# Nanobody mutations at a strand-and-loop surface of a BlaI/MecI repressor

A surface on which hydroxyl, amide and charged groups lie among nonpolar side chains poses a chemical problem: a binder must cover it closely while compensating buried polar groups for the water they lose. The target here, a BlaI/MecI family transcriptional repressor from Gammaproteobacteria, presented such a site. All structures and all gains or losses in binding were computed, and none was checked by experiment.

Target sequence: MNNLPKPTKTELAILNIMWMISPATVRQIHEEIIKNGKTSYTTTLKMLQVMHQKGLVTRNSENKAHIYDPTLTKKATQRQMLEDLKNRLFGGSISSLVLQALGTNKTTKQSELDEIKALLDKVEENN

Starting nanobody sequence: DVQLVESGGGLVQPGGSLRLSCAASESISAYYRMAWYRQGPGEQRELVAVISDSGHTNYADSVKGRFTISRDNAKNMVYLLMSNLRPEDTAVYYCNRPDGTPWGQGTQVTVSS

Co-folded model of the target and the binder:
Amino acid sequence: MNNLPKPTKTELAILNIMWMISPATVRQIHEEIIKNGKTSYTTTLKMLQVMHQKGLVTRNSENKAHIYDPTLTKKATQRQMLEDLKNRLFGGSISSLVLQALGTNKTTKQSELDEIKALLDKVEENN
Amino acid sequence: DVQLVESGGGLVQPGGSLRLSCAASESISAYYRMAWYRQGPGEQRELVAVISDSGHTNYADSVKGRFTISRDNAKNMVYLLMSNLRPEDTAVYYCNRPDGTPWGQGTQVTVSS
Repeated sequence: MNNLPKPTKTELAILNIMWMISPATVRQIHEEIIKNGKTSYTTTLKMLQVMHQKGLVTRNSENKAHIYDPTLTKKATQRQMLEDLKNRLFGGSISSLVLQALGTNKTTKQSELDEIKALLDKVEENN
Repeated sequence: DVQLVESGGGLVQPGGSLRLSCAASESISAYYRMAWYRQGPGEQRELVAVISDSGHTNYADSVKGRFTISRDNAKNMVYLLMSNLRPEDTAVYYCNRPDGTPWGQGTQVTVSS
């Protein structure tokens, strides 16, 4: 896996929009951003340019309007950030991370528990 | 950084076909898009075909209907099937993710009449 920079909070918000709508122009991304806040078109453009320089997004410049895509899939970004969190806060322990996510009380819905059990069964069968 | 090894090029006659392959050193399933590019003599590298993680494709107008891009994430491979080749398709062909670095050595395709 390429060791791309981890997105900042603001960059991740933009990526979440892009995973829903890309390929997208700056205008299309900007219109989604302003649904939840105030920002200028110029600020959106600058953020996308910085993200492109960092490698978080790709840009097609062959047309007059630049078309942007995320570099990584949402799933790949989720894995990158989970791995970083595991190593930085949980000592590399996947069990510690999972236990904290589920909590120690019994507030997790039964349907979610059933899904987790099914996934664990699949992992054990492949081993 | 991903290492990319292109292969499958060669000398063919006009109207012929070739299948290019791209082997990646790391999992390409992480990348939203993979692409083939080409660079003719004295020309800039140009986009030929692109494929998304879900299998959607786009092609340069010059190759549309003749070339087919595919990706096999499990095998870490990207392919370009080229049919009805023309002399103007002569170039070194490269695969990469859009805006990706570094580039591989490419594979030479020569179509001579």

Residues are numbered sequentially along each chain, without an antibody numbering scheme. In the starting model, the nanobody's CDR1 loop lay along target residues Asp69 to Thr73, CDR2 touched Thr73, and CDR3 reached Thr58 and Arg59. Each round was made on, and compared with, the best design so far, called the incumbent.

## The starting contacts of the three loops

Round 1 combined Y31E and D53T, and predicted binding was reduced. Binder Tyr31 had rested against target Thr71 and Leu72 and hydrogen-bonded to Asn2, while binder Asp53 had touched Thr73. The variant could not be placed reliably on the target. Exchanging an aromatic ring for a carboxylate may have cost nonpolar contact, but the two mutations were not separated.

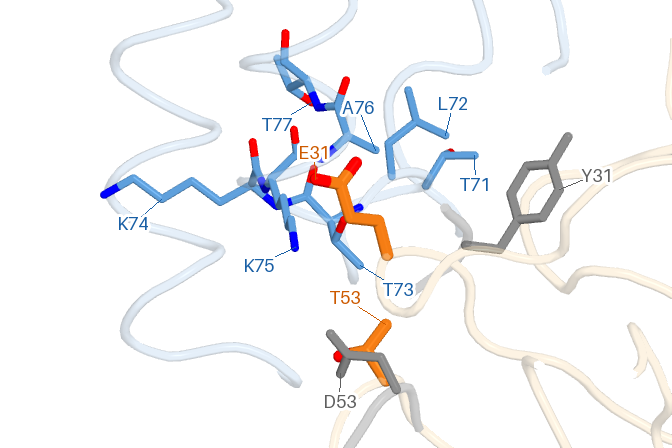
Y31E and D53T, overlaid on the earlier pose near target Thr71, Leu72 and Thr73, with old side chains gray, new ones orange and target residues blue. Here and below, any dashes link polar atoms that lie close in one sampled model; only those that persist from model to model count as bonds in the text.

In round 2, D99R was computed to be unfavorable. Asp99 in CDR3 had contacted target Thr58 and formed hydrogen bonds to His52 and the Arg59 backbone. No dependable pose emerged with arginine, whose longer, positively charged side chain probably could not take over the carboxylate's role. The starting design remained the incumbent.

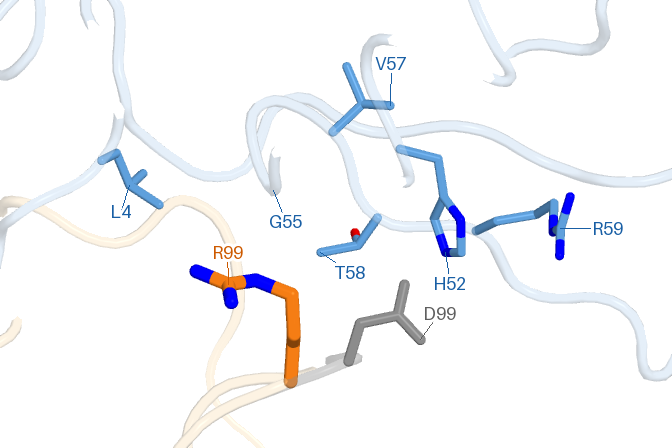
D99R beside target His52, Thr58 and Arg59.

Round 3 introduced Y32L in CDR1, and the predicted effect was strongly positive. Leucine kept the contact with target Pro70 and the backbone hydrogen bond to Thr71, while giving up the tyrosine's contact with Asp69 and its hydrogen bond to the Ser22 backbone. These losses do not explain the gain, although a smaller nonpolar side chain may have let the loop sit more comfortably. Y32L was carried forward.

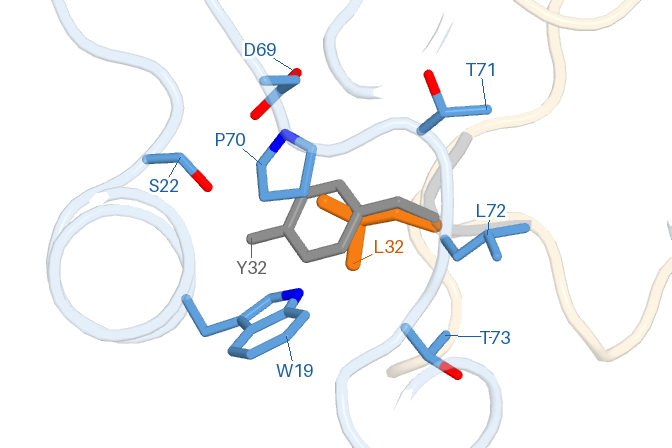
Y32L near target Ser22, Asp69, Pro70 and Thr71.

## The backbone pairing with Thr71 and Thr73

With A30L and P98N in round 4, predicted binding was reduced. Binder Leu30 preserved the backbone hydrogen bond to target Thr73 and reached Ala76, and Asn98 replaced proline's packing on Thr58 with a hydrogen bond. However, neighboring Asp99 lost its hold on target His52, Thr58 and Arg59. That disturbance of CDR3 may have outweighed the new contacts, and neither mutation was kept.

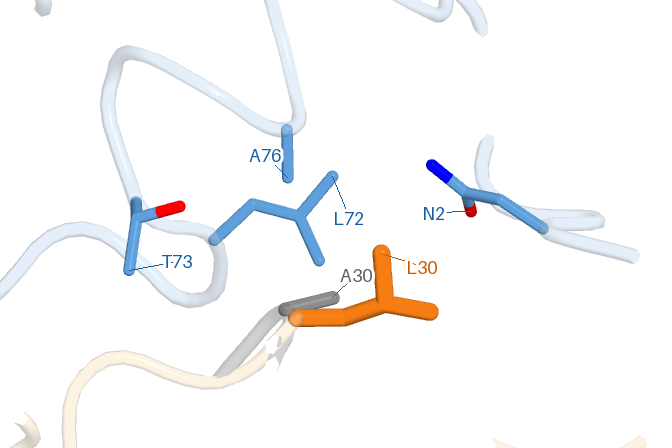
A30L near target Leu72, Thr73 and Ala76.

The round 5 mutations, A30G, L32I and R33Y, had a strongly negative predicted effect. Binder Ala30 and Leu32 had paired through their backbones with target Thr73 and Thr71, and Arg33 had formed a salt bridge with Asp69. No credible complex was obtained. Tyrosine could not supply the charge, while flexible glycine and β-branched isoleucine may also have altered the loop.

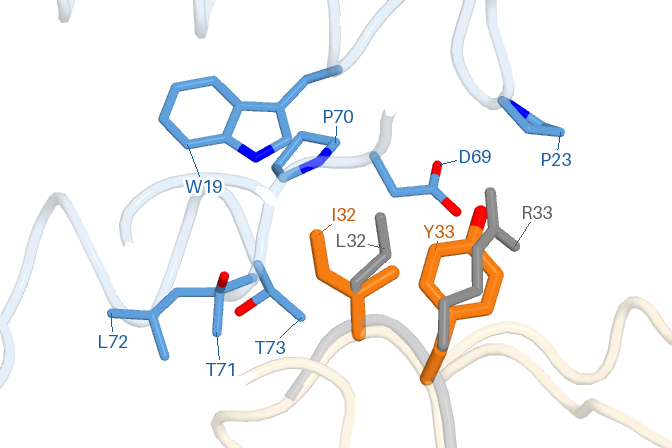
R33Y and L32I, superimposed on the earlier pose near target Asp69, Pro70 and Thr71.

Round 6 tested A30K, L32S and D99N, which together were computed to be highly unfavorable. The binding mode became uncertain. Serine offered little of the nonpolar surface that binder Leu32 had set against target Pro70, lysine added a charge beside the Thr73 pairing, and asparagine neutralized the residue that had bonded to His52. The incumbent still carried Y32L alone.

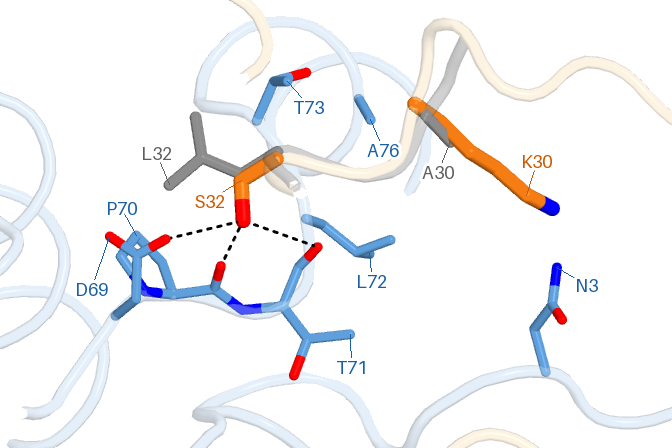
L32S and A30K near target Pro70, Thr71 and Thr73.

## The interface rim and the strand face around Thr58

Predicted binding was improved in round 7 by S29A and S54D. Binder residue 29 in CDR1 only grazed target Thr73 as either serine or alanine, and residue 54 in CDR2 made no persistent contact before or after. The contacts therefore offered no explanation, though an indirect effect on loop shape or charge was possible. Both mutations joined the incumbent.

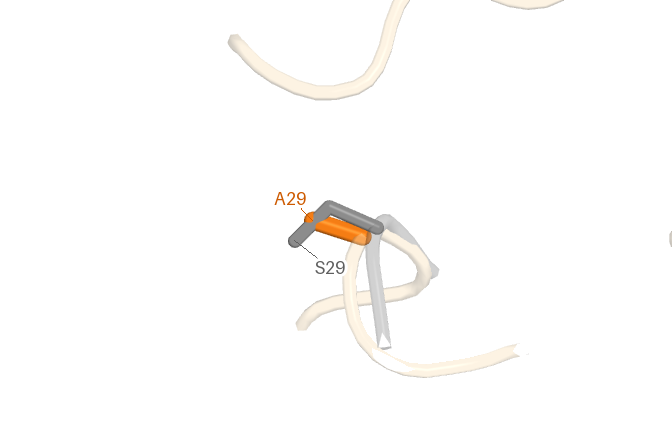
S29A, with no target residue near enough to be drawn.

Round 8 brought together S52T, P98L and D99F, with a positive predicted effect. Binder Phe99 gave up the aspartate's hydrogen bonds and instead lay against target Pro23, Thr58, Arg59, Asn60, Ile67 and Asp69. Leu98 touched Asp69 and formed a backbone hydrogen bond to Thr58, while Arg33 gained a hydrogen bond to target Ser22. Binder residue 52 stayed clear of the target.

The ring seemed well suited to covering Pro23, Ile67 and the carbon portions of the polar side chains around them, and replacing proline made a backbone NH available at position 98. No mutation could be credited alone, and all three were retained.

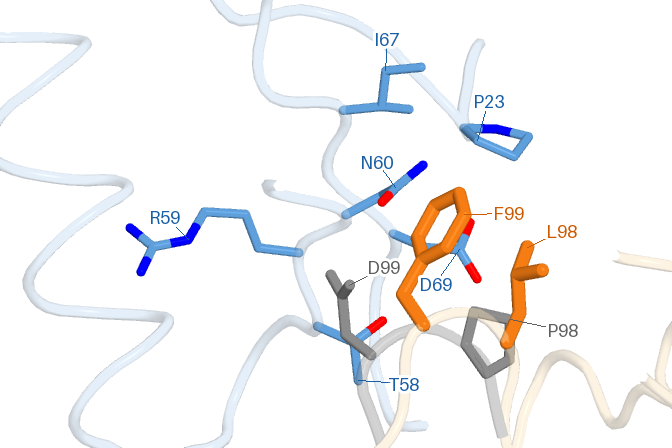
D99F and P98L against target Pro23, Thr58, Asn60, Ile67 and Asp69, with the old binder laid onto the new pose.

In round 9, L98I and F99H sharply reduced predicted binding. Binder Ile98 still touched target Thr58 but lacked the backbone hydrogen bond and the Asp69 contact. His99 reached only Asn60, and binder Arg33 lost its hydrogen bonds to Ser22. A smaller, more polar ring next to a β-branched residue apparently could not maintain the close fit of CDR3.

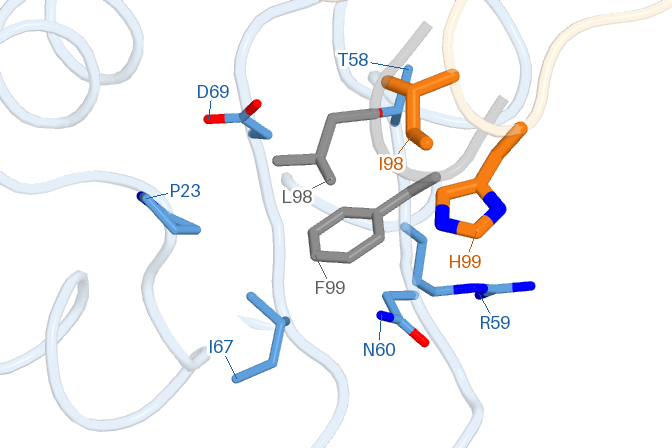
F99H and L98I near target Pro23, Thr58, Asn60 and Ile67.

The predicted effect of A30S and L98P in round 10 was strongly negative. Binder Ser30 maintained the backbone pairing with target Thr73, but the restored Pro98 scarcely reached Thr58. Phe99 lost contact with target Pro23 and Ile67, and Arg33 lost a hydrogen bond to Ser22. This suggested that Leu98 helped to position the phenyl ring, although a contribution from A30S could not be excluded.

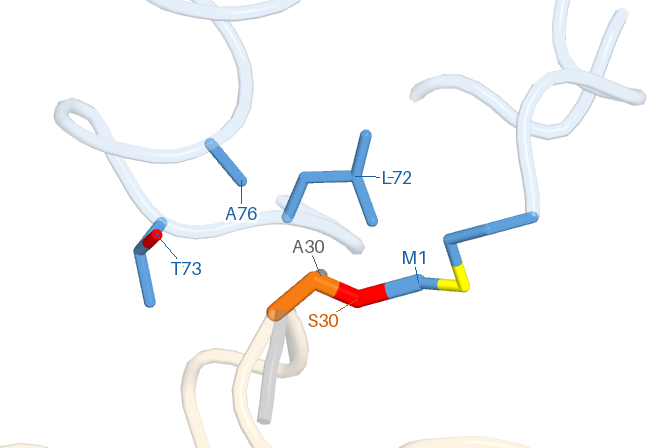
A30S near target Leu72, Thr73 and Ala76.

Round 11 combined S27Y, F99Y and G100L, and was computed to be very unfavorable. Binder Tyr27 brushed target Asn2, where serine had made no lasting contact, and Leu100 pressed on Thr58, which glycine had hardly touched. Tyr99, however, kept only Asn60 of the phenylalanine's partners. Either the added hydroxyl or the bulk at position 100 may have displaced the ring. The round 8 design remained the incumbent.

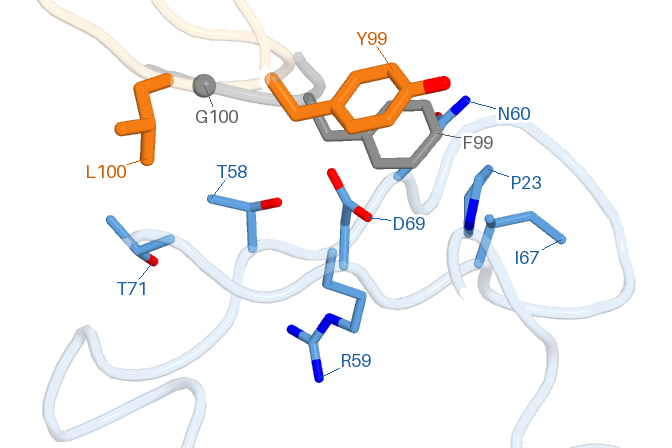
F99Y and G100L near target Thr58, Asn60 and Ile67.

## Asp69 and the adjoining loops

In round 12, R33Y alone greatly reduced predicted binding. In the incumbent, binder Arg33 formed the salt bridge with target Asp69, lay against Pro23, and hydrogen-bonded to both the side chain and backbone of Ser22. The tyrosine variant had no well-defined pose. A neutral, rigid ring presumably could not replace a guanidinium group that paired with a carboxylate while donating further hydrogen bonds. This mutation might also have sufficed to cause the loss in round 5.

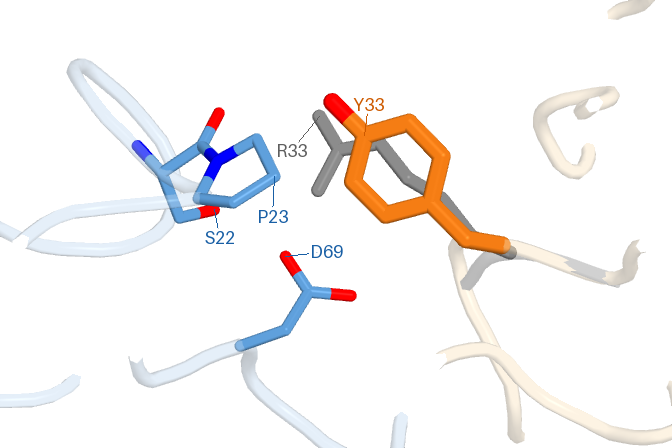
R33Y, placed on the earlier pose beside target Ser22, Pro23 and Asp69.

For A30T, R33D and R97K in round 13, the predicted effect was again strongly negative, and the position of the nanobody was unresolved. Binder Ala30 had bonded to target Thr73 through its backbone, and Arg97 by then made only glancing contact with Thr71. The likeliest cause was Asp33, which would replace the salt bridge with a like charge facing target Asp69, but it was not tested alone.

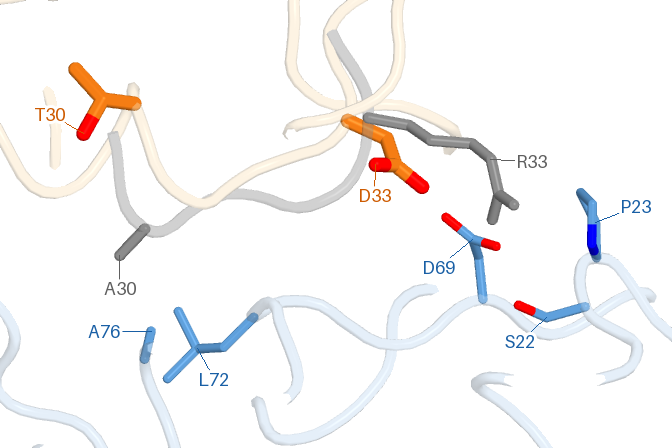
R33D and A30T, overlaid on the earlier pose near target Ser22, Asp69 and Leu72.

The single mutation of round 14, Y31G, was computed to be highly unfavorable. Binder Tyr31 had covered target Thr71 and Leu72, and without it no trustworthy arrangement was found. Glycine removed that packing surface and probably loosened the backbone between the paired residues 30 and 32. A need for the ring would also fit the result with glutamate in round 1.

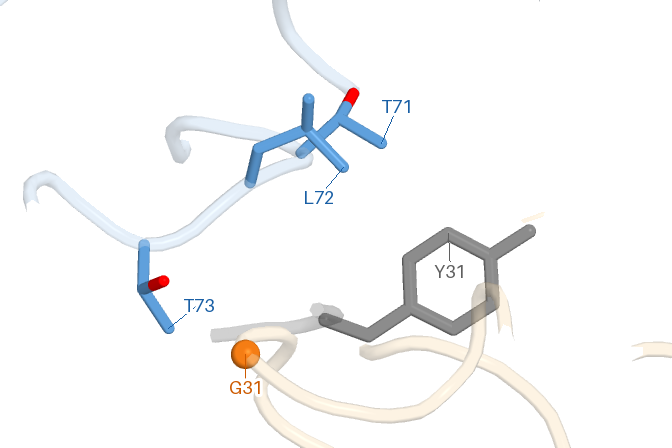
Y31G, superimposed on the earlier pose beside target Thr71, Leu72 and Thr73.

Round 15 introduced Y31P and L32P, and predicted binding fell steeply. Binder Tyr31 had rested on target Thr71 and Leu72, and Leu32 on Pro70 and Thr73, but the variant yielded no reliable complex. Proline lacks a backbone NH and restricts the chain, so consecutive prolines probably disrupted the pairing with Thr71 as well as the packing.

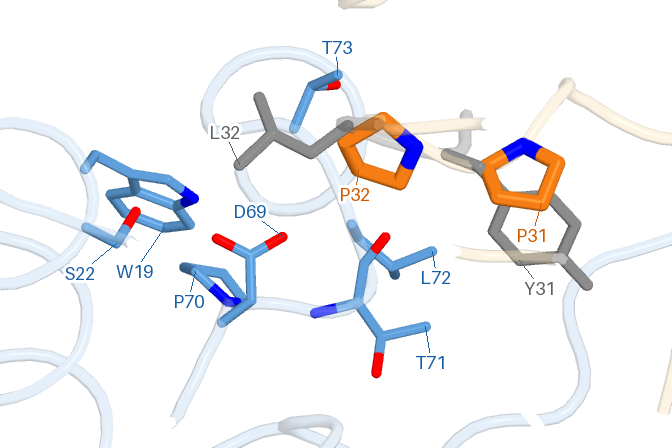
L32P and Y31P, laid onto the earlier pose near target Pro70, Thr71, Leu72 and Thr73.

In round 16, R33I and F99M had a large negative predicted effect, and the pose was uncertain. Isoleucine could offer neither the charge nor the hydrogen bonds that binder Arg33 had directed at target Asp69 and Ser22. Methionine was nonpolar but lacked the flat face that Phe99 had spread over Pro23, Ile67 and their neighbors. Given round 12, losing the arginine might have been enough, so methionine's own effect remained unknown.

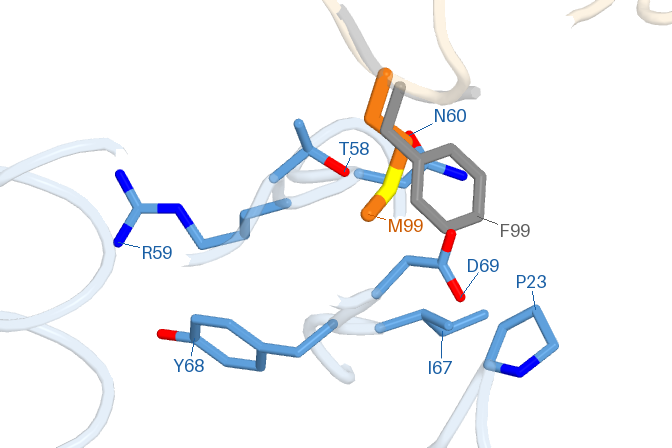
F99M, overlaid on the earlier pose near target Pro23, Thr58, Asn60 and Ile67.

## The assembled interface

The best design overall was that of round 8, carrying S29A, Y32L, S52T, S54D, P98L and D99F. Its predicted binding was greatly improved over the start, and its interface was modelled with confidence.

Final nanobody sequence: DVQLVESGGGLVQPGGSLRLSCAASESIAAYLRMAWYRQGPGEQRELVAVITDDGHTNYADSVKGRFTISRDNAKNMVYLLMSNLRPEDTAVYYCNRLFGTPWGQGTQVTVSS

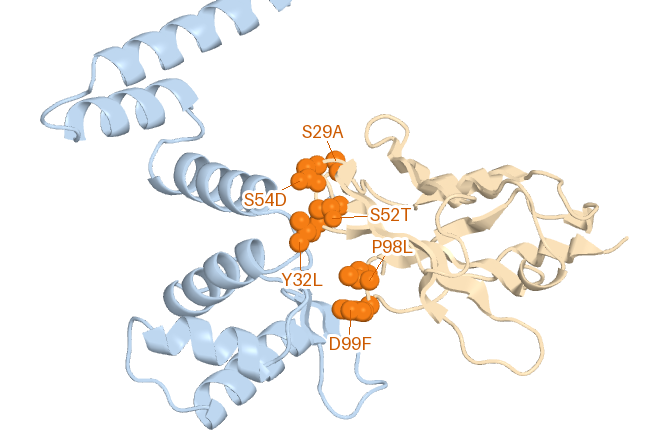
The whole final complex, with the target pale blue, the nanobody pale orange and side chains that differ from the start as orange spheres.

The predictions favored a CDR1 whose backbone paired with target Thr73 and Thr71 through binder Ala30 and Leu32, with an aromatic Tyr31 over Thr71 and Leu72 and the aliphatic Leu32 against Pro70. They favored arginine at position 33 to engage target Asp69 and Ser22. In CDR3, they favored Leu98, bonded through its backbone to Thr58, together with a nonpolar Phe99 ring over the patch around Pro23 and Ile67. Binder Asp53 added a contact with Thr73, though its importance was not isolated.

The clearest changes to avoid were replacing Arg33 and removing the Tyr31 side chain. Prolines at positions 31 and 32, proline or isoleucine at 98, and more polar rings at 99 were also disfavored, but only in combination with other mutations. Overall, the computed preference was for a salt bridge to Asp69 flanked by backbone pairing and closely fitted nonpolar side chains.